# Side-chain swaps in a minibinder for a PARP domain protein

The target is a PARP catalytic domain-containing protein from Pentapetalae: MSRFEEFREAVKSRAADSVVDSEGKNWEENARCVADGNEVMQFHCLGSAEDGGSHGGWLFPERKGSAICTFSGSGGAHEYGGGGKGKQAMLVCRVVAGRVLKQIGFLDSLLDKRVGFDSVSGENGELLVFDSRAVLPCFLIIYSV

The starting minibinder has 63 residues: GLYRITIDLRTGRVLDVEPLDADDDDDDDVTVRVSRDDDRDEYEVYLELNGVTLPPIRLPVRR

Predicted complex (target, then binder):
């Protein structure tokens, strides 16, 4: 079983335990978590491909405490990567979003509230995950701007 | 697996589709289609993996 699949199964398991918890009324999200870990398709821009397309720059580094920023739209991902010219690379990824903490307002007010959540969604299509196992690249798109 | 797709944004042509992960007897069915959205001056890239259509990728037309 791949690391991505193990992570997804862990999210599903935690969600199943939460169903017996009297905590909240987010039934739709919990149902998605139980079914497939609340898996979604996201974009992640790698930026310039002139250097990165040949050495594995499309792999997510394992850094604890670091967020991987993904986007629901390709335009947002491209602009987050700097909106550069020339040869560019973008990943299309399967992402285990799990239980999502919705960011409304300033990030600082949300930092202590992340406990019990697997990801943070932003107002501009962002989805931040904090474990590299939550992201599985499926396509590497090479394009010139 | 992981597939590399190379697209020419001047023409909208798919130049290459190459598996980057040779870890199996790969039964994946990958389809790539590109259409032009003249109103937005963009290409829409549609990916299908094993019958599942993914969210479209929008890329700017290169002049």
């Amino acid at each position: 079983m791949s690391r991505f699949e193990e992570f997804r199964e862990a999210v599903k398991s935690r969600a199943a335990d939460s169903v017996v918890d009297s905590e909240g009324k987010n039934w739709e999200e919990n149902a998605r978590c139980v079914a497939d870990g609340n898996e979604v398709m996201q974009f992640h821009c790698l930026g310039s491909a002139e250097d990165g397309g040949s050495h594995g720059g499309w792999l997510f580094p394992e850094r604890k405490g670091s967020a991987i920023c993904t986007f629901s739209g390709s335009g947002g991902a491209h602009e987050y990567g700097g909106g550069g010219k020339g040869k560019q690379a973008m990943l299309v990824c399967r992402v285990v979003a799990g239980r999502v903490l919705k960011q409304i307002g300033f990030l600082d007010s949300l930092l202590d509230k992340r406990v019990g959540f697997d990801s943070v969604s932003g107002e501009n299509g962002e989805l931040l995950v904090f474990d590299s196992r939550a992201v599985l690249p499926c396509f590497l798109i090479i394009y010139s701007v | 697996g992981l597939y590399r797709i190379t697209i020419d944004l001047r023409t909208g042509r798919v130049l290459d589709v190459e598996p980057l992960d040779a870890d199996d007897d790969d039964d994946d069915d990958v389809t790539v289609r590109v259409s032009r959205d003249d109103d937005r001056d963009e290409y829409e890239v549609y990916l299908e993996l094993n019958g599942v259509t993914l969210p479209p990728i929008r890329l700017p037309v290169r002049r």

The site centres on the target's last strand, Pro137 to Ser144. The binder's first strand pairs with it through backbone hydrogen bonds, while other parts of the binder meet target Met41, Phe43, Trp58 and Ser74. Every structure and outcome here is computed, and none is measured. Each design is made from the running best, initially the starting sequence, and compared with it.

## Threonine 6 to methionine, proline 60 to leucine

Do these swaps tend to improve binding or spoil it?

Prediction: They spoil it badly. In the binder's first strand, position 6 still meets target Ile142, while position 60 loses its faint touch on target Val145. Binder Arg4 gains a hydrogen bond, but contacts elsewhere with target Met41, Phe139 and Ser144 disappear. Neither swap can be blamed alone.

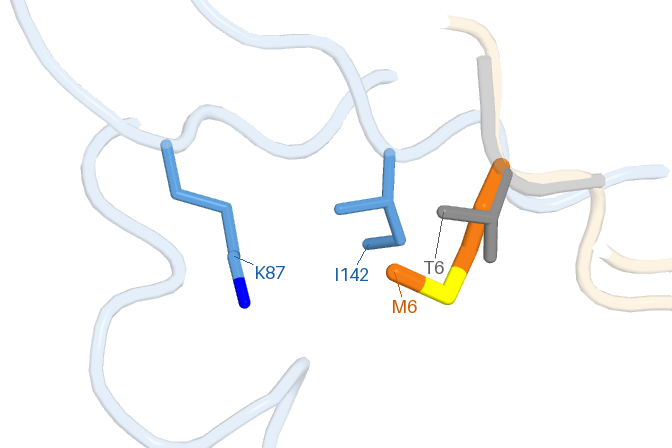
Threonine 6 to methionine near target Lys87 and Ile142, with the old side chain gray, the new one orange and target residues blue. Only one of the repeated predictions is pictured each time, with dashes for its possible hydrogen bonds; the text goes by what most predictions agree on, which may be fewer bonds.

## Isoleucine 5 to leucine, proline 60 to alanine

Does this pair make the binder stick better?

Prediction: No, it makes binding far worse. Binder position 5 keeps its backbone bonds and its contacts with target Phe139 and Ile141, and position 60 stops brushing target Val145. So small a change hardly explains the drop, though losing proline's rigidity may matter.

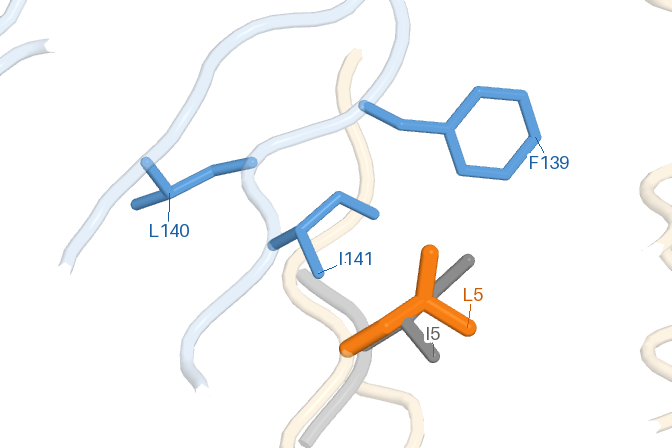
Isoleucine 5 to leucine, with target Phe139, Leu140 and Ile141.

## Leucine 54 to tyrosine

Is the effect on affinity positive, negative or null?

Prediction: Positive. In the binder's fifth strand, leucine lies against target Met41 and Phe139. Tyrosine keeps both and also reaches target Val92 and Cys138, so its longer side chain probably covers more of this hydrophobic patch. This design becomes the running best.

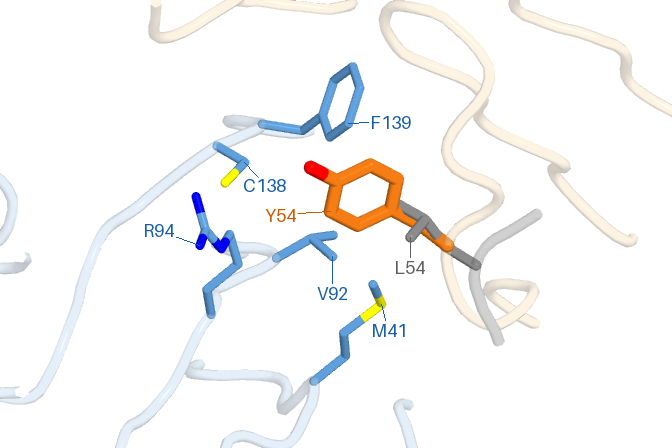
Leucine 54 to tyrosine, with target Met41, Val92, Cys138 and Phe139.

## Leucine 2 to serine

Does serine in the binder's opening loop help or harm binding?

Prediction: It harms it greatly. Leucine rests against target Pro137, Cys138 and Phe139, whereas serine keeps only Cys138. A small polar side chain presumably leaves this greasy surface uncovered.

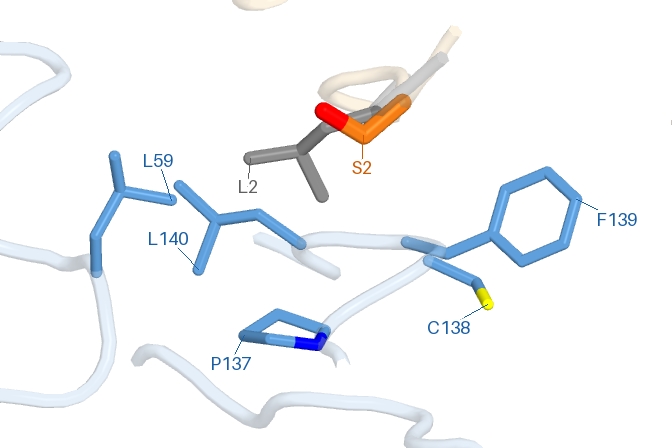
Leucine 2 to serine, with target Pro137, Cys138 and Phe139.

## Isoleucine 5 to leucine

Does this swap, taken alone, tighten binding?

Prediction: No, it weakens it. The backbone bonds to target Leu140 and Ile142 survive, as does the contact with Ile141, but the side chain loses target Phe139. Isoleucine branches at its beta carbon, next to the backbone, a shape that may suit this paired strand better.

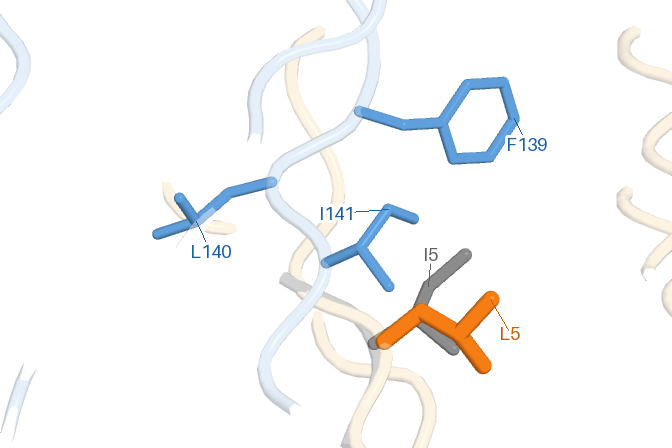
Isoleucine 5 to leucine, beside target Phe139, Leu140 and Ile141.

## Threonine 11 to serine

Does affinity rise, fall or hold?

Prediction: It roughly holds. Neither side chain makes lasting contact with the target from this binder loop, so the lost methyl group seems unimportant. The running best keeps threonine.

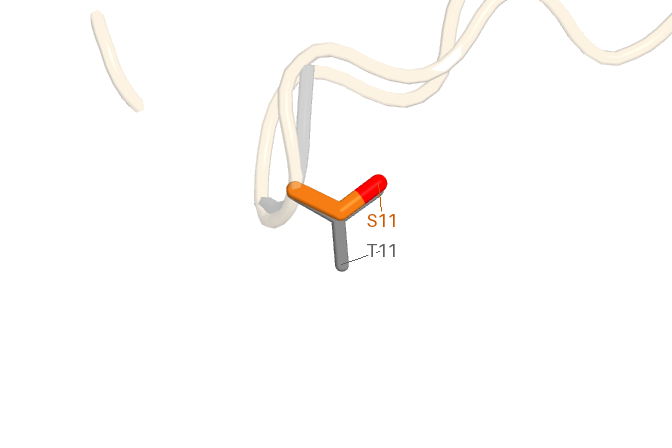
Threonine 11 to serine, with no target residue close enough to draw.

## Valine 52 to phenylalanine

Does a ring here improve binding or spoil it?

Prediction: It spoils it. Valine, in the binder's fifth strand, only grazes target Met41. Phenylalanine finds no steady partner, and binder Pro55 loses target Phe43, suggesting that the extra bulk disturbs nearby packing.

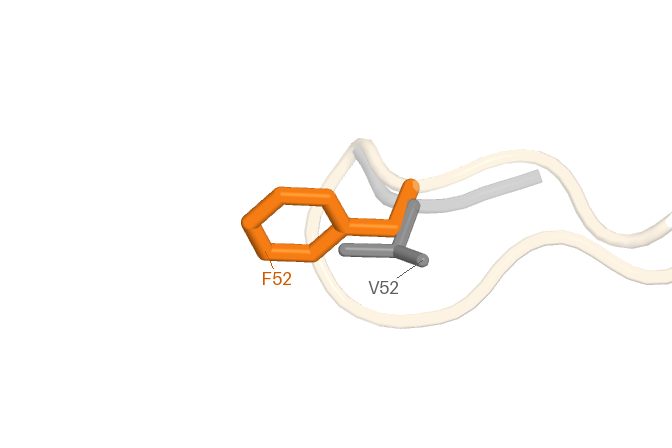
Valine 52 to phenylalanine, with the old binder laid onto the new pose and no target residue near enough to draw.

## Aspartate 41 to asparagine, leucine 59 to isoleucine

Will the binder hold on better with these swaps?

Prediction: No, binding stays roughly where it is. Binder position 41 remains off the interface, while position 59 keeps target Tyr143 and adds His78. Target Ser144 gains backbone bonds with binder Ile7 and Leu9 but loses binder Arg62. The new contacts bring no clear benefit, and neither swap is kept.

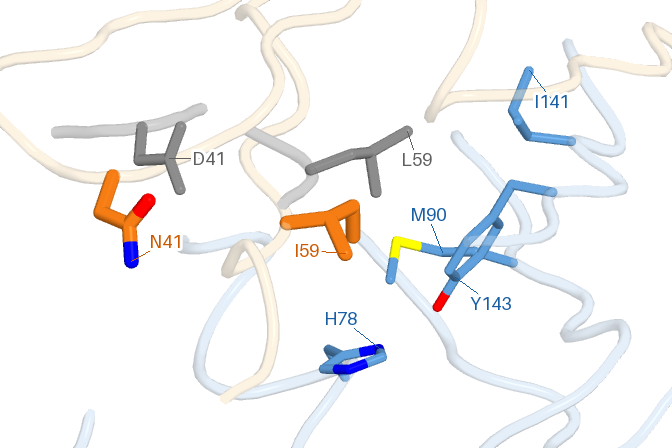
Leucine 59 to isoleucine and aspartate 41 to asparagine, with target His78, Met90, Ile141 and Tyr143.

## Leucine 47 to valine

Is a shorter side chain here positive, negative or null for affinity?

Prediction: Strongly negative. From the binder's fourth strand, valine still reaches target Phe139, but the binder shifts on the target. Binder Tyr54 loses target Met41 and Cys138, and binder Pro55 loses target Phe43. Leucine may brace these neighbours in place.

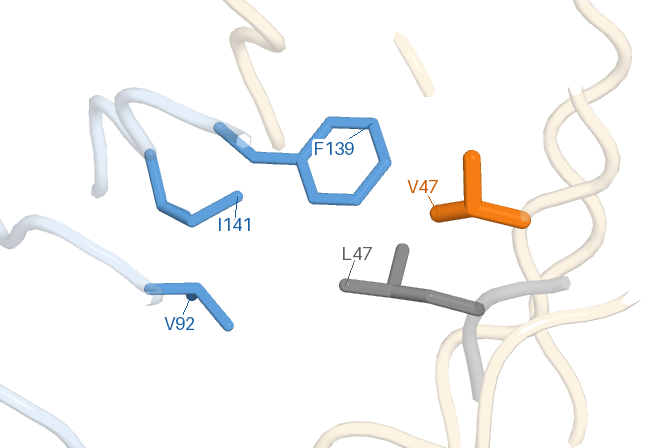
Leucine 47 to valine, with target Val92, Phe139 and Ile141.

## Leucine 2 to tyrosine, leucine 59 to valine

Do these swaps strengthen binding or weaken it?

Prediction: They weaken it. Binder Tyr2 keeps leucine's partners and adds target Leu91 and Leu140. Binder Val59 still meets target Tyr143, though binder Arg62 loses target Ser144. The contacts offer no clear explanation, and either swap could be responsible.

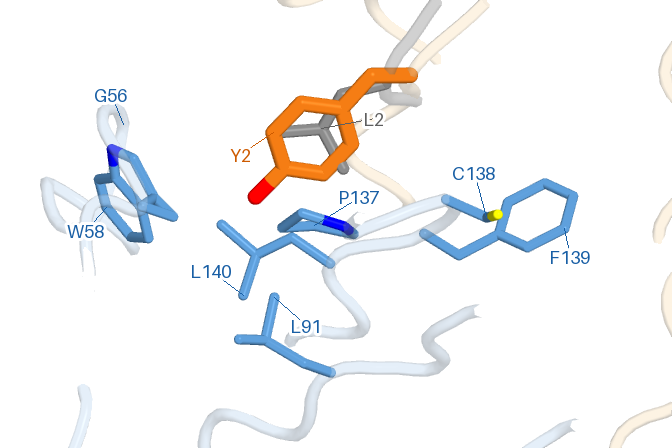
Leucine 2 to tyrosine, with target Trp58, Leu91 and Pro137 through Leu140.

## Arginine 58 to glutamate

Does reversing this charge make the binder stick better?

Prediction: No, binding is about the same. This residue in the binder's sixth strand bonds to target Ser74 through its backbone, which glutamate also does. That probably explains the tolerance. Arginine stays.

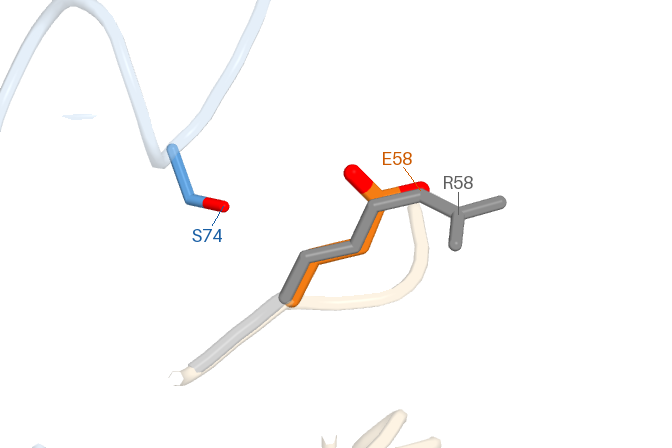
Arginine 58 to glutamate, with target Ser74.

## Isoleucine 5 to valine, isoleucine 7 to valine

Is trimming both side chains positive, negative or null for affinity?

Prediction: Positive. Both valines preserve beta branching and the strand pairing, and binder Val5 still meets target Phe139 and Ile141. Binder Leu2 gains target Trp58, binder Leu47 gains target Ile141, and binder Ile57 trades target Ile141 for Ser74. Smaller side chains may let the binder settle more snugly, though neither swap earns the credit alone. Both join Tyr54 in the running best.

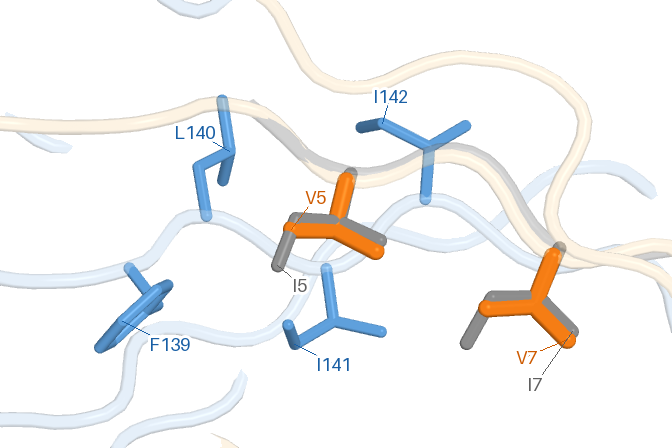
Isoleucines 5 and 7 to valine, with target Phe139 through Ile142.

## Leucine 59 to isoleucine

On its own, does this swap improve binding or spoil it?

Prediction: It spoils it. In the binder's sixth strand, isoleucine again adds target His78 to Tyr143, and backbone bonds form with target Ser144. However, binder Arg62 loses Ser144 and binder Tyr54 loses target Val92. That last loss is absent from the earlier, neutral design with this swap and may explain the difference.

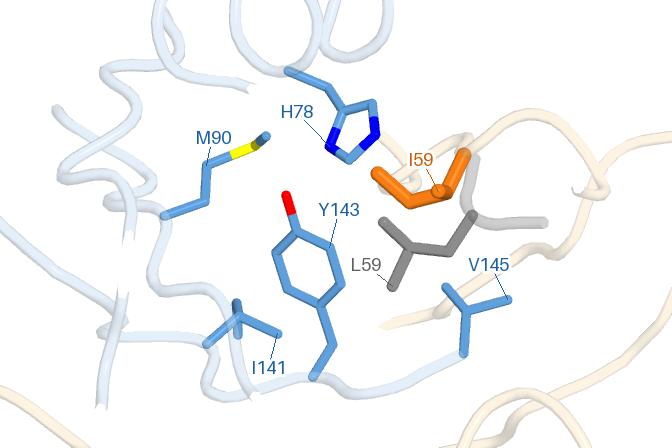
Leucine 59 to isoleucine, with target His78, Met90 and Tyr143.

## Glycine 1 to leucine

Does a side chain at the binder's tip tighten binding?

Prediction: No, it loosens it. Glycine skims target Cys138, and leucine adds only a glancing touch on Pro137. Meanwhile binder Leu20 loses target Leu140, a cost the new side chain apparently fails to repay.

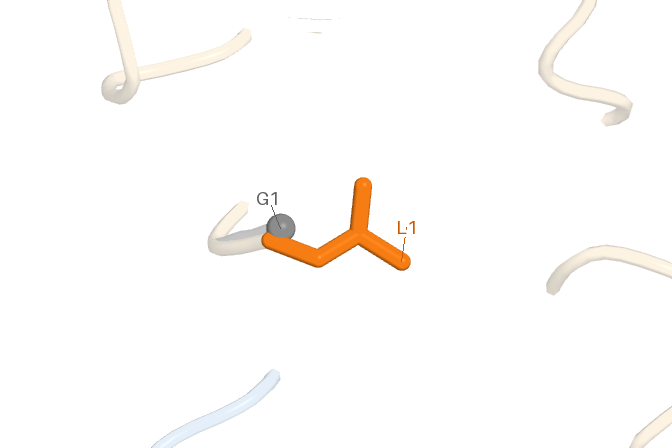
Glycine 1 to leucine, with no target residue close enough to draw.

## Tyrosine 54 to leucine

With both valines in place, what does this reversal do to affinity?

Prediction: It lowers it sharply. Leucine retains target Met41 and Phe139 but gives up Val92 and Cys138, supporting the idea that reach across this patch matters.

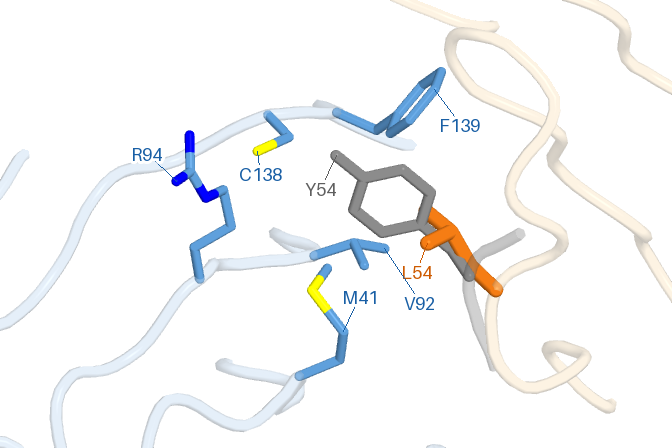
Tyrosine 54 to leucine, with target Met41, Val92, Cys138 and Phe139.

## Tyrosine 54 to methionine

Does methionine here help binding or harm it?

Prediction: It seems to do neither. Long and flexible, methionine reaches target Met41, Val92, Cys138 and Phe139 just as tyrosine does. Coverage therefore appears to matter more than the ring or its hydroxyl. Tyrosine stays.

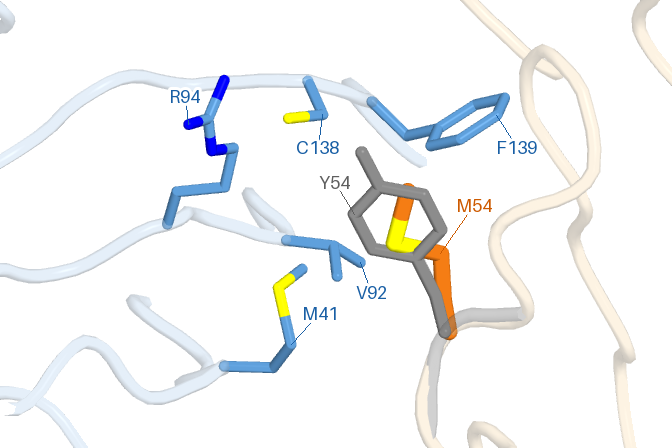
Tyrosine 54 to methionine, with target Met41, Val92, Cys138 and Phe139.

## Aspartate 24 to alanine, aspartate 39 to alanine

Does removing these charges make the binder stick better?

Prediction: No, binding hardly moves. Both positions lie in binder loops and have no lasting target contact before or after, which likely explains the indifference. Neither swap is kept.

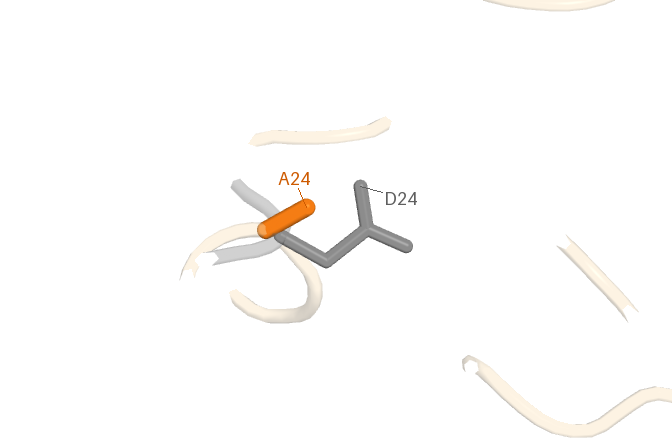
Aspartate 24 to alanine, with no target residue near enough to draw.

## Arginine 58 to glutamate, alongside Val5 and Val7

In this setting, is the effect on affinity positive, negative or null?

Prediction: Essentially null. The backbone bond to target Ser74 again persists with either charge, and the running best is unchanged.

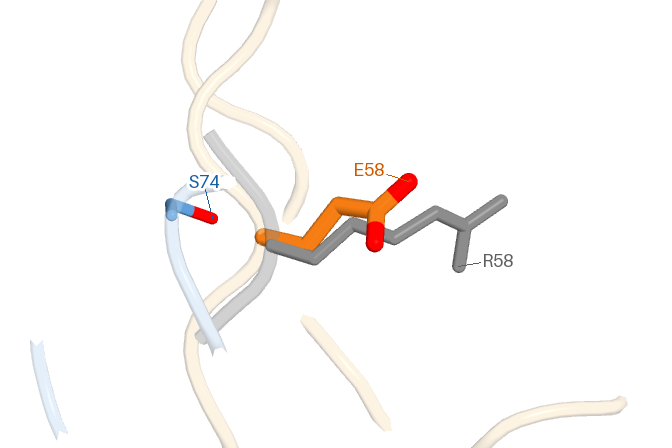
Arginine 58 to glutamate, beside target Ser74.

## Leucine 47 to phenylalanine

Does a larger side chain here improve binding or spoil it?

Prediction: It spoils it severely. Phenylalanine keeps target Phe139 and Ile141, but binder Val5, Tyr54 and Pro55 lose target Ile141, Val92 and Phe43 respectively. Since valine also fares badly, this position seems to need a close fit in size and shape.

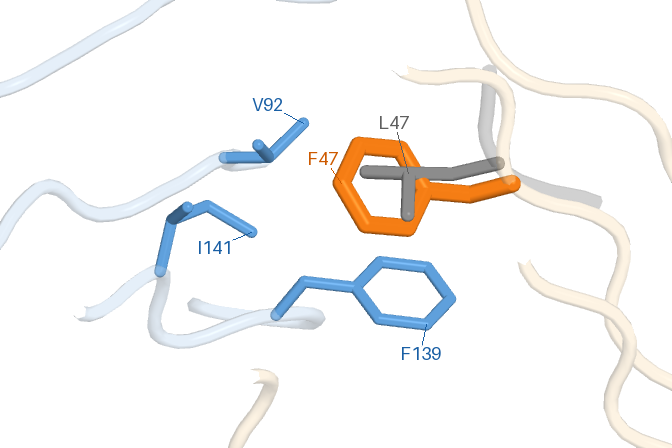
Leucine 47 to phenylalanine, with target Val92, Phe139 and Ile141.

## What this target wants

The best design carries isoleucine 5 to valine, isoleucine 7 to valine and leucine 54 to tyrosine. It is predicted to bind far better than the start, with a confidently modelled interface.

Its sequence is: GLYRVTVDLRTGRVLDVEPLDADDDDDDDVTVRVSRDDDRDEYEVYLELNGVTYPPIRLPVRR

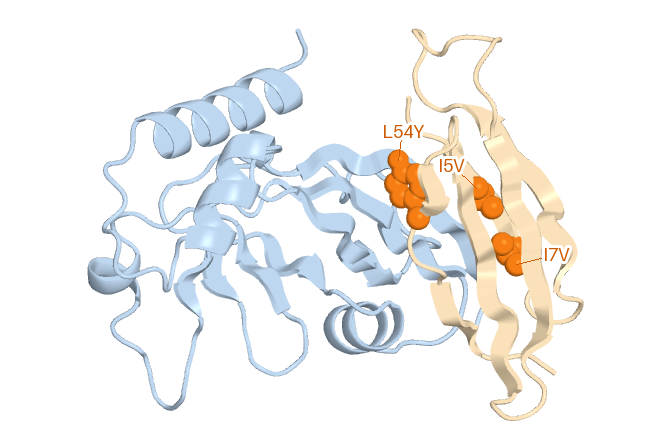
The final complex, with the target pale blue, the binder pale orange and the side chains that differ from the start as orange spheres.

The predictions favor a binder whose residues 3, 5 and 7 pair through their backbones with target Cys138, Leu140 and Ile142, with hydrophobic side chains fitted around target Phe139 and Ile141. On the binder, that means small, beta-branched valines together at 5 and 7, leucines at 2 and 47, and a long side chain at 54, tyrosine or methionine, that reaches target Val92 and Cys138. Leucine is the safest choice at 59, and Pro60 seems worth keeping, although it is only ever changed alongside another residue. Binder positions 11, 24, 39 and 58 tolerate the swaps tried.

The predictions argue against a small polar residue at binder position 2, leucine at 5 or 54, resizing 47, and added bulk at 1 or 52. They favor a new contact only when the surrounding hydrophobic fit survives it.